# Mutating a minibinder against a DUF4388 domain-containing protein

The target was a DUF4388 domain-containing protein from Bdellovibrionota, possibly a single domain of it.

Target sequence: MSEGLLNILEEQSAMGFTGKINVLLQKNSQSFAVVLMLEGQLIHCLGANKSGEKAMLDLIFQDVSSTYDFKLVVEPEVVSAEEGIFTWSVSDLKKKSRNVYENYLKNQKLRPPNNLKLLVNADFIIKGSDVLHHEFDVLSTISDYSRVQDIYENCALLEYEITHALVSLRKKGAIKVLAGG

Its binding site was largely helical, with contributions from strands and a loop, and combined hydrophobic side chains with polar and charged ones. A 65-residue minibinder met this surface with two helices.

Starting binder sequence: MEEEEEDEDDEEEYRFFKAAMKDFQRIFKALRKQFRRRGLSDEEEEDRLNRAFRRLARIFRRLRR

Co-folded model of the target and the binder:
Amino acid sequence: MSEGLLNILEEQSAMGFTGKINVLLQKNSQSFAVVLMLEGQLIHCLGANKSGEKAMLDLIFQDVSSTYDFKLVVEPEVVSAEEGIFTWSVSDLKKKSRNVYENYLKNQKLRPPNNLKLLVNADFIIKGSDVLHHEFDVLSTISDYSRVQDIYENCALLEYEITHALVSLRKKGAIKVLAGG
Amino acid sequence: MEEEEEDEDDEEEYRFFKAAMKDFQRIFKALRKQFRRRGLSDEEEEDRLNRAFRRLARIFRRLRR
Repeated sequence: MSEGLLNILEEQSAMGFTGKINVLLQKNSQSFAVVLMLEGQLIHCLGANKSGEKAMLDLIFQDVSSTYDFKLVVEPEVVSAEEGIFTWSVSDLKKKSRNVYENYLKNQKLRPPNNLKLLVNADFIIKGSDVLHHEFDVLSTISDYSRVQDIYENCALLEYEITHALVSLRKKGAIKVLAGG
Repeated sequence: MEEEEEDEDDEEEYRFFKAAMKDFQRIFKALRKQFRRRGLSDEEEEDRLNRAFRRLARIFRRLRR
């Protein structure tokens, strides 16, 4: 792994950078994410299907996991505090990113196979059982994308959060497996 | 230093979310009763309830902004 995103963000933070850091896919220069920095602090991140703290953590996770090769375009510009939805130092990002990776390792064995198909169990809804916020997000994604691979690609949660939610939802009886048992 | 202002937004979202799930429950009970009166099979009933969930979840996501 050459320099990685954390090192670059740390350099920009040390300089007190204010502006946008555009994260592009190396292969085709398509935008993957935009990071906003204000006076060396991380204040926002906008990705394709994630925004804010989740987008920032997912970006680092994808870089560490070598899922994509990224290139960066640093654009100094005026950024107001009103554009921010969080305030993290790069040190905070490093700590949070380590926690994300540790949780990923703990949960990766529980990930269902990519070709498995899932449905929302109507009996669960009729029963009136409570769901956690991230569990609802996964149920909502299942309603649009039944295949596990598509659920992970289209849900606005971190991979380990999706896996944890699926395990919990299955225990609650909230989902059915189409392939049968 | 206390970083607390987010708690009110989180609590409001939680109450909105919980109310939405109660609405989902009421709608599903009514739909299942209607489908059973029409004599739909269990398979057809489940398919229609899943499509209803998809529509309701899309509406909820738009309202959540």

Binder helix 1 lay mainly against the target's A122, I125, I126, V131 and F136. Helix 2 shared some of that hydrophobic surface and also reached the target's H133, D137, S140, S143, D144 and K176. All structures and binding outcomes here were computed, and none was measured. Each trial mutated the incumbent, the best design so far, and was compared with it.

1. The model suggested that F28I+R58N left affinity far lower than before. Binder F28 had rested against the target's A122, I125 and I126, while binder R58 had formed a salt bridge with target D144. The variant could not be placed reliably on the target. A smaller hydrophobic side chain, a missing positive charge or both may have been responsible.

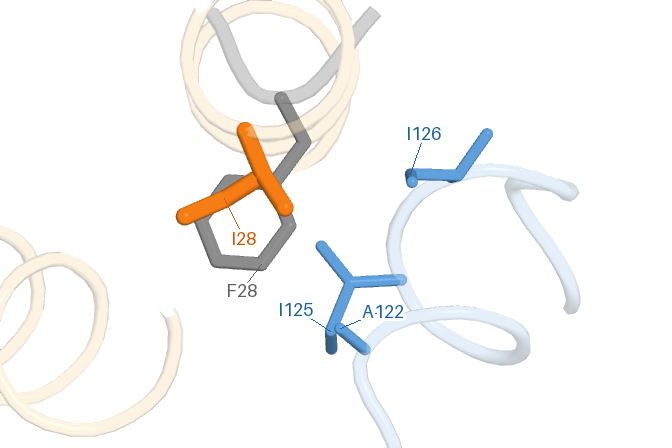
F28I is shown near target A122, I125 and I126, with the old side chain gray, the new one orange and target residues blue. In every panel, a dashed line is a polar contact in that particular model; the text follows the consensus of the predictions, so the two can differ.

2. The Q25F variant, modelled with the target, was seemingly a much weaker binder. On binder helix 1, Q25 had hydrogen-bonded to the backbone of target I126 and lain against I126 and G128. A phenylalanine side chain cannot make that bond, which may explain why no dependable binding arrangement emerged.

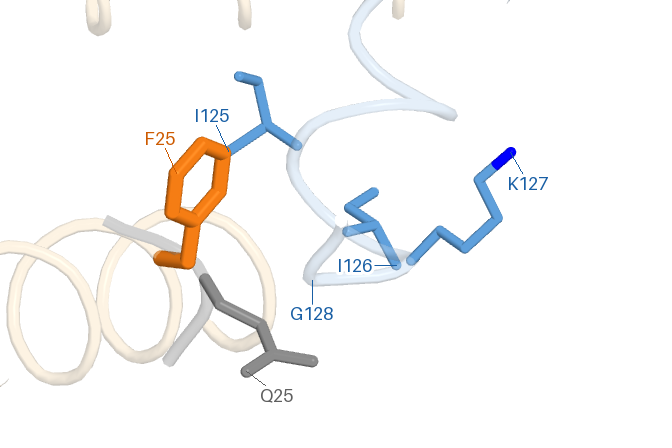
Q25F is shown near target I125, I126, K127 and G128, with the variant laid onto the earlier design's pose.

3. Grafting N50S onto the incumbent loosened its predicted grip. On binder helix 2, N50 had hydrogen-bonded to the backbone of target V120, whereas serine only grazed target L119. Serine is also polar, but it was probably too short to bridge the gap.

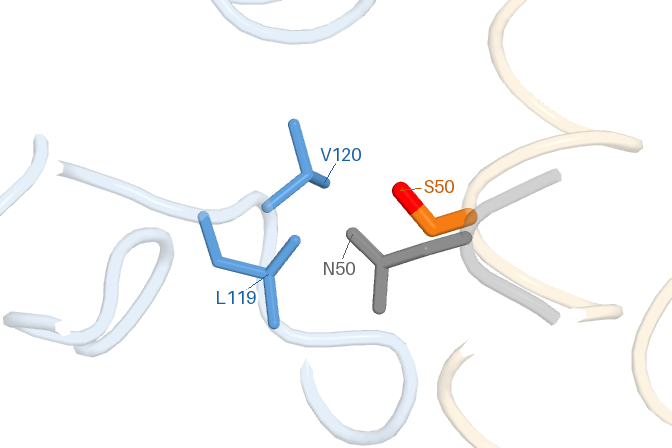
N50S is shown beside target L119 and V120.

4. The computed outcome of E46Q was a large loss of binding. Binder E46, on helix 2, had formed a salt bridge with target K176, and the variant's position on the target was uncertain. Glutamine keeps roughly the size and shape of glutamate while dropping its charge, so the comparison pointed to the charge as the useful feature.

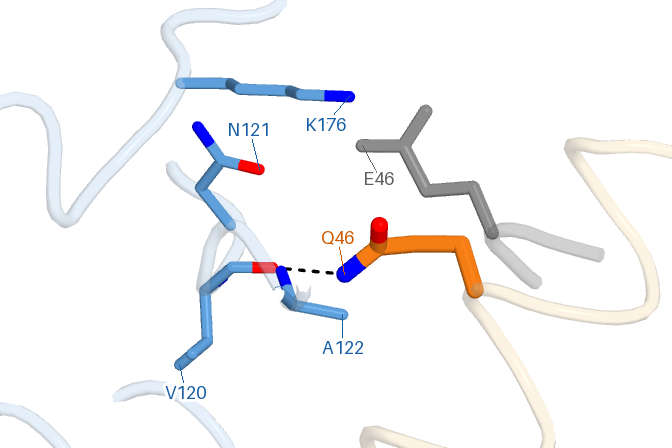
E46Q is shown with target V120, N121, A122 and K176.

5. The predicted effect of K29R+R54K on binding was strongly unfavorable. Binder K29 had leaned on target I126, and binder R54 on target S143. Both mutations preserved positive charge, so side-chain shape may have mattered. However, there was no trustworthy model of the new complex to explain the loss, and neither mutation was tested alone.

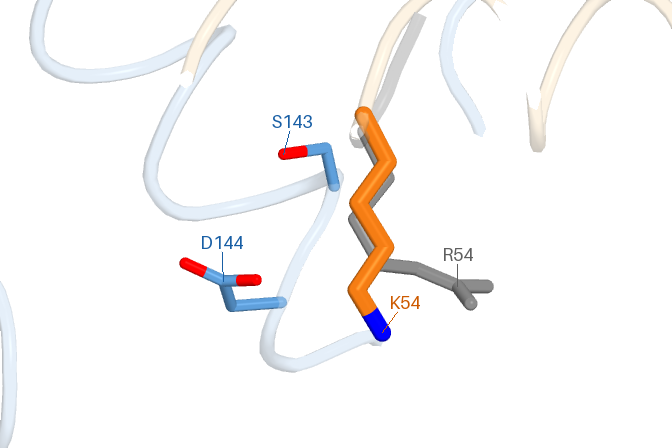
R54K is shown next to target S143 and D144.

6. When N50V+R64D was introduced into the incumbent, modelled binding weakened. Binder V50 only brushed target V120, without the former backbone hydrogen bond. Binder D64 still hydrogen-bonded to target H133 but lost arginine's packing there and its salt bridge with target D137. On the other binder helix, F28 lost touch with target A122, and K29 with target I126. Either mutation could have contributed, and the starting design remained the incumbent.

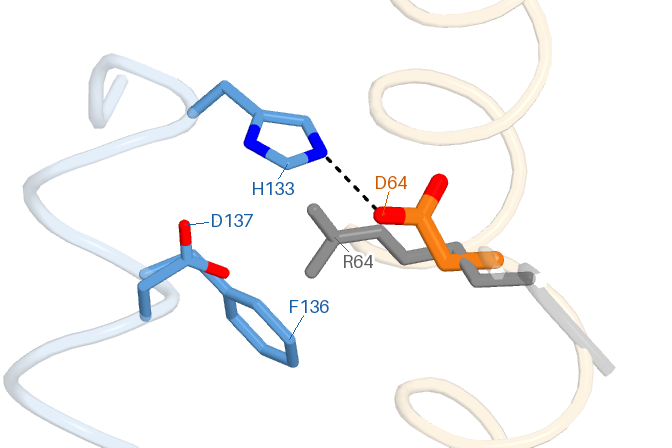
R64D is shown with target H133, F136 and D137.

7. The model suggested that Y14R+A57N raised affinity. Binder position 14, on helix 1, made no consistent target contact before or after. On helix 2, A57 had simply rested on target S140, whereas asparagine kept that contact, hydrogen-bonded to S140 and reached target S143. An amide suits a surface of serine hydroxyls, making A57N the more readily explained change, although a contribution from Y14R could not be excluded. Both mutations were carried forward.

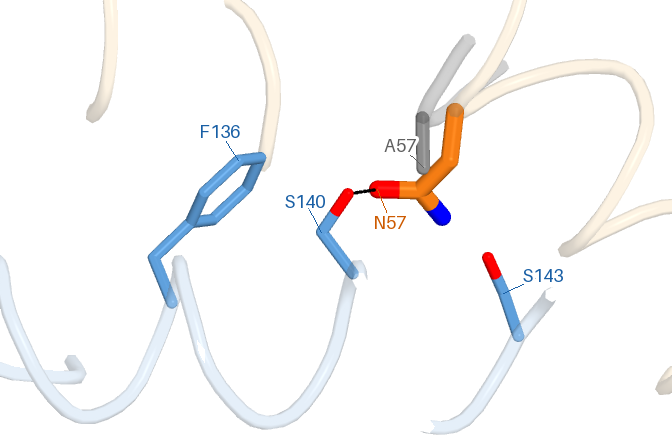
A57N is shown near target F136, S140 and S143.

8. Modelled in complex with the target, the N57V variant appeared to be a weaker binder. Valine still touched target S140 but gave up the hydrogen bond to it and the contact with target S143. Binder R61 also lost a hydrogen bond to S140. Since valine is close to asparagine in size, the result suggested that this position benefited from a polar group with enough reach, beyond mere bulk.

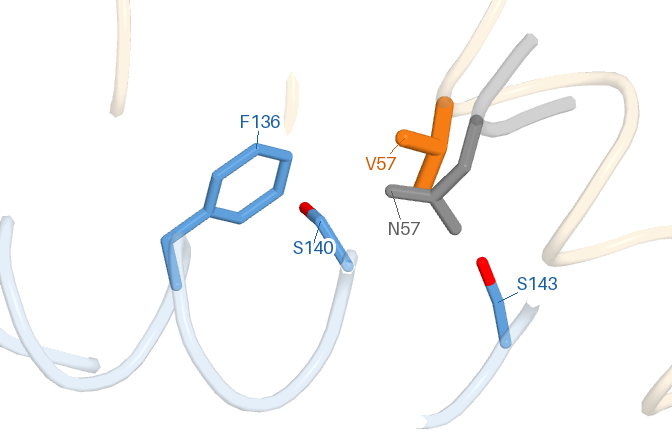
N57V is shown with target F136, S140 and S143.

9. Grafting F24I+Q25V onto the incumbent greatly loosened its computed hold on the target. Binder F24 had lain against target F136, and binder Q25 had bonded to the backbone of target I126. The variant had no reliable placement. It lacked both the aromatic ring and the amide, and its adjacent beta-branched residues may also have made helix 1 less stable. These possibilities could not be separated.

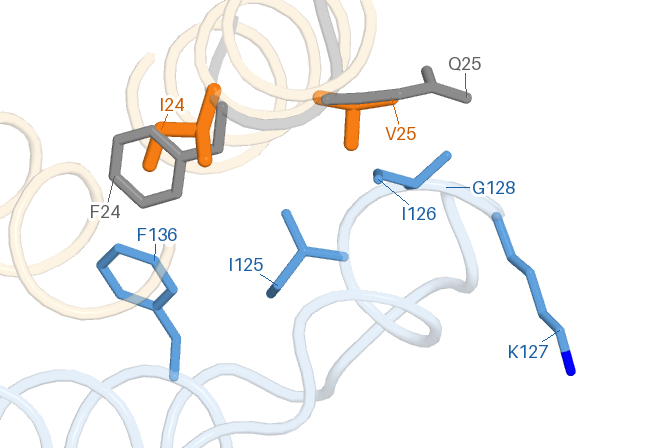
F24I+Q25V is shown with target I125, I126, K127, G128 and F136.

10. The predicted outcome of N50Q was a gain in binding. In the incumbent, binder N50 touched target L119 but no longer showed its original hydrogen bond to the backbone of target V120. Glutamine made both interactions, plausibly because its extra methylene carried the same amide farther. The gain came despite the loss of binder E13's hydrogen bond to target H133, and of packing by binder L49 on target A122 and binder F53 on target I125. N50Q joined the incumbent.

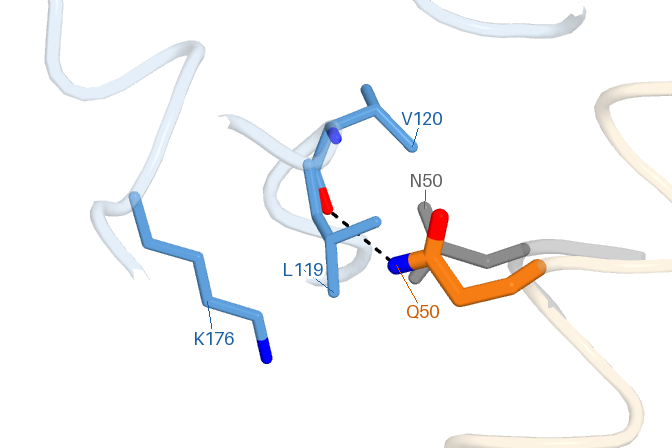
N50Q is shown beside target L119, V120 and K176.

11. The computed effect of N57S on binding was highly unfavorable. Serine stayed against target S140 but neither hydrogen-bonded to it nor reached target S143. Binder L49 and F53 recovered their contacts with target A122 and I125, respectively, while binder A20 lost its contact with target F136. Taken with the valine result, this suggested that position 57 needed length and polarity together.

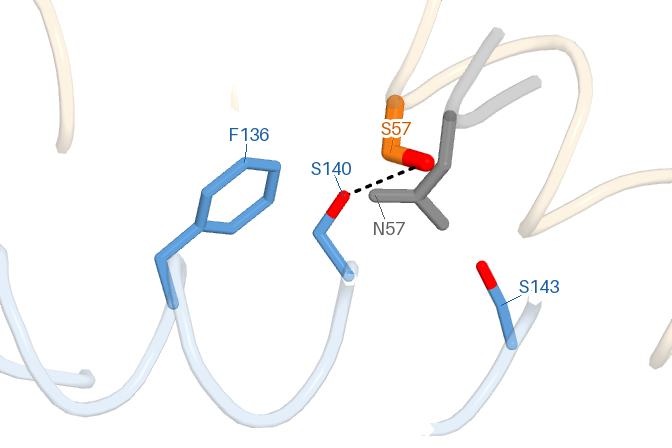
N57S is shown near target F136, S140 and S143.

12. When M21W+N57V was introduced, predicted binding fell sharply. On binder helix 1, tryptophan kept methionine's contacts with target V131 and F136 and added I125 and D130. Valine again lacked the bond to target S140 and the contact with S143. Binder Q25 left target I126 and bonded instead to the backbones of I125 and G128, while binder A20 lost target F136 and binder L49 regained target A122. The bulky ring may have displaced its neighbors, but N57V had already been unfavorable alone, so tryptophan's share was unclear.

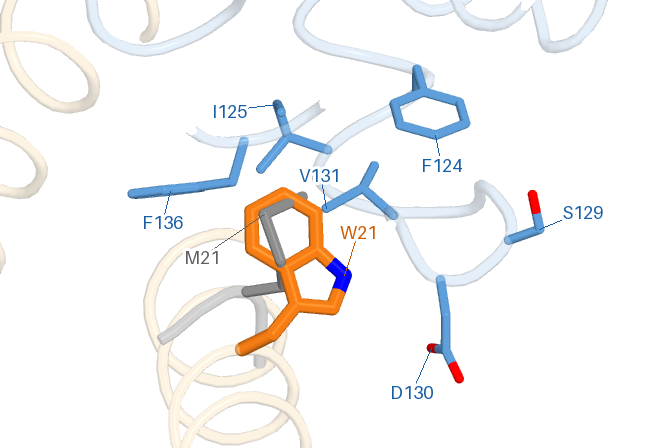
M21W is shown among target F124, I125, S129, D130, V131 and F136.

13. The model suggested that M1E+F17K left affinity about where it was. Binder position 1, in a loop, had no lasting target contact as either residue. On helix 1, lysine retained the contacts that F17 made in the incumbent with target H133 and F136, and added a salt bridge with target D137. That pairing may have merely offset the loss of the aromatic ring. Neither mutation was kept.

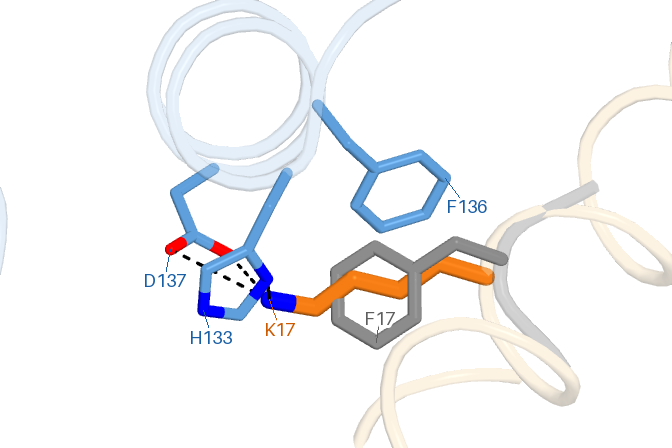
F17K is shown with target H133, F136 and D137.

14. The M21W+Q25A variant, as modelled, seemed a weaker binder. Binder W21 nestled among target F124, I125, V131, F136 and L139 and hydrogen-bonded to the backbone of target S129. Binder A25 only skimmed target I125, I126 and G128, without glutamine's backbone bond. Elsewhere, binder F17 gained target V131 and L132, and binder L49 gained target A122, but binder K18 lost its salt bridge with target D130 and binder A20 again left target F136. The added packing apparently did not repay the losses, though neither mutation could be singled out.

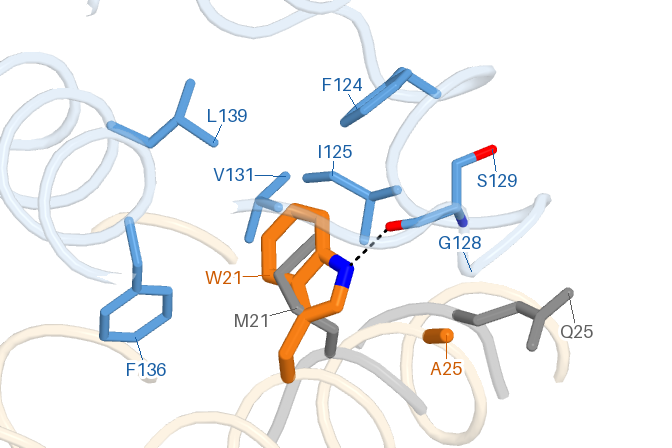
M21W+Q25A is shown with target F124, I125, G128, S129, V131, F136 and L139.

15. Grafting F28Y+Q50Y onto the incumbent severely loosened its predicted grip. Binder F28 had covered target A122, I125 and I126, while binder Q50 had touched target L119 and bonded to the V120 backbone. The new complex could not be modelled with confidence. A hydroxyl may have been unwelcome on the hydrophobic patch, or a rigid ring may have been unable to replace the flexible amide.

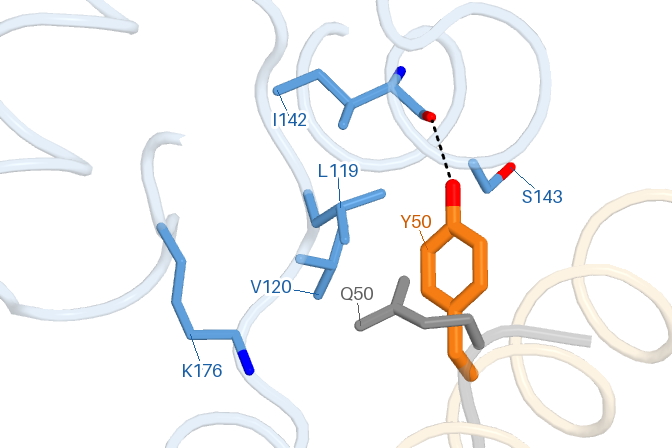
Q50Y is shown near target L119, V120, I142, S143 and K176.

The best design overall was the incumbent from trial 10, carrying Y14R+N50Q+A57N. Its interface was modelled with confidence, and it was predicted to bind far better than the starting design.

Final binder sequence: MEEEEEDEDDEEERRFFKAAMKDFQRIFKALRKQFRRRGLSDEEEEDRLQRAFRRLNRIFRRLRR

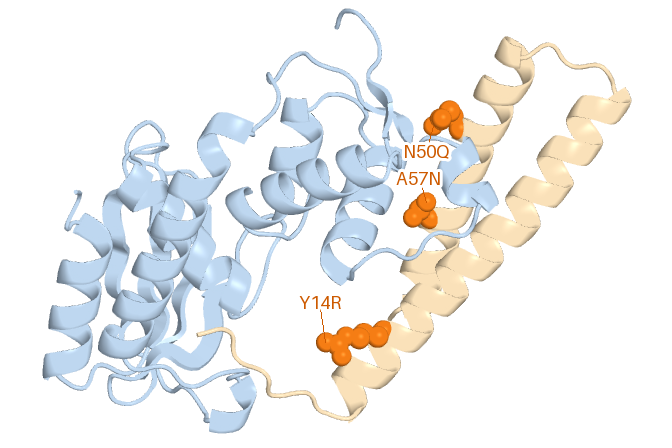
The whole final complex is shown with the target pale blue, the binder pale orange and the side chains of Y14R+N50Q+A57N as orange spheres.

For this target, the predictions favored a hydrophobic face supported by well-placed polar groups. In the best design, binder F28 covered target A122, I125 and I126, binder F17, A20, M21, F24 and F60 gathered around target F136, and binder F53 met target V120, L139 and S143. Amides were preferred at three binder positions: Q25 for the backbone of target I126, Q50 for the backbone of target V120, and N57 for target S140 and S143. Complementary charges completed the interface, with binder E46 facing target K176, and binder K18, R32, R58, R61 and R64 facing target aspartates. Of those charges, only E46 was tested alone.

The predictions argued against neutralizing binder E46, shortening the amides to serine, or replacing them with hydrophobic side chains. Changes at binder F24, F28, K29, R54, R58 and R64, and tryptophan at position 21, also fared poorly, though only in paired mutations. Extra contacts did not by themselves raise predicted affinity, and the favored designs kept their hydrophobic face while matching the reach of each amide to its partner on the target.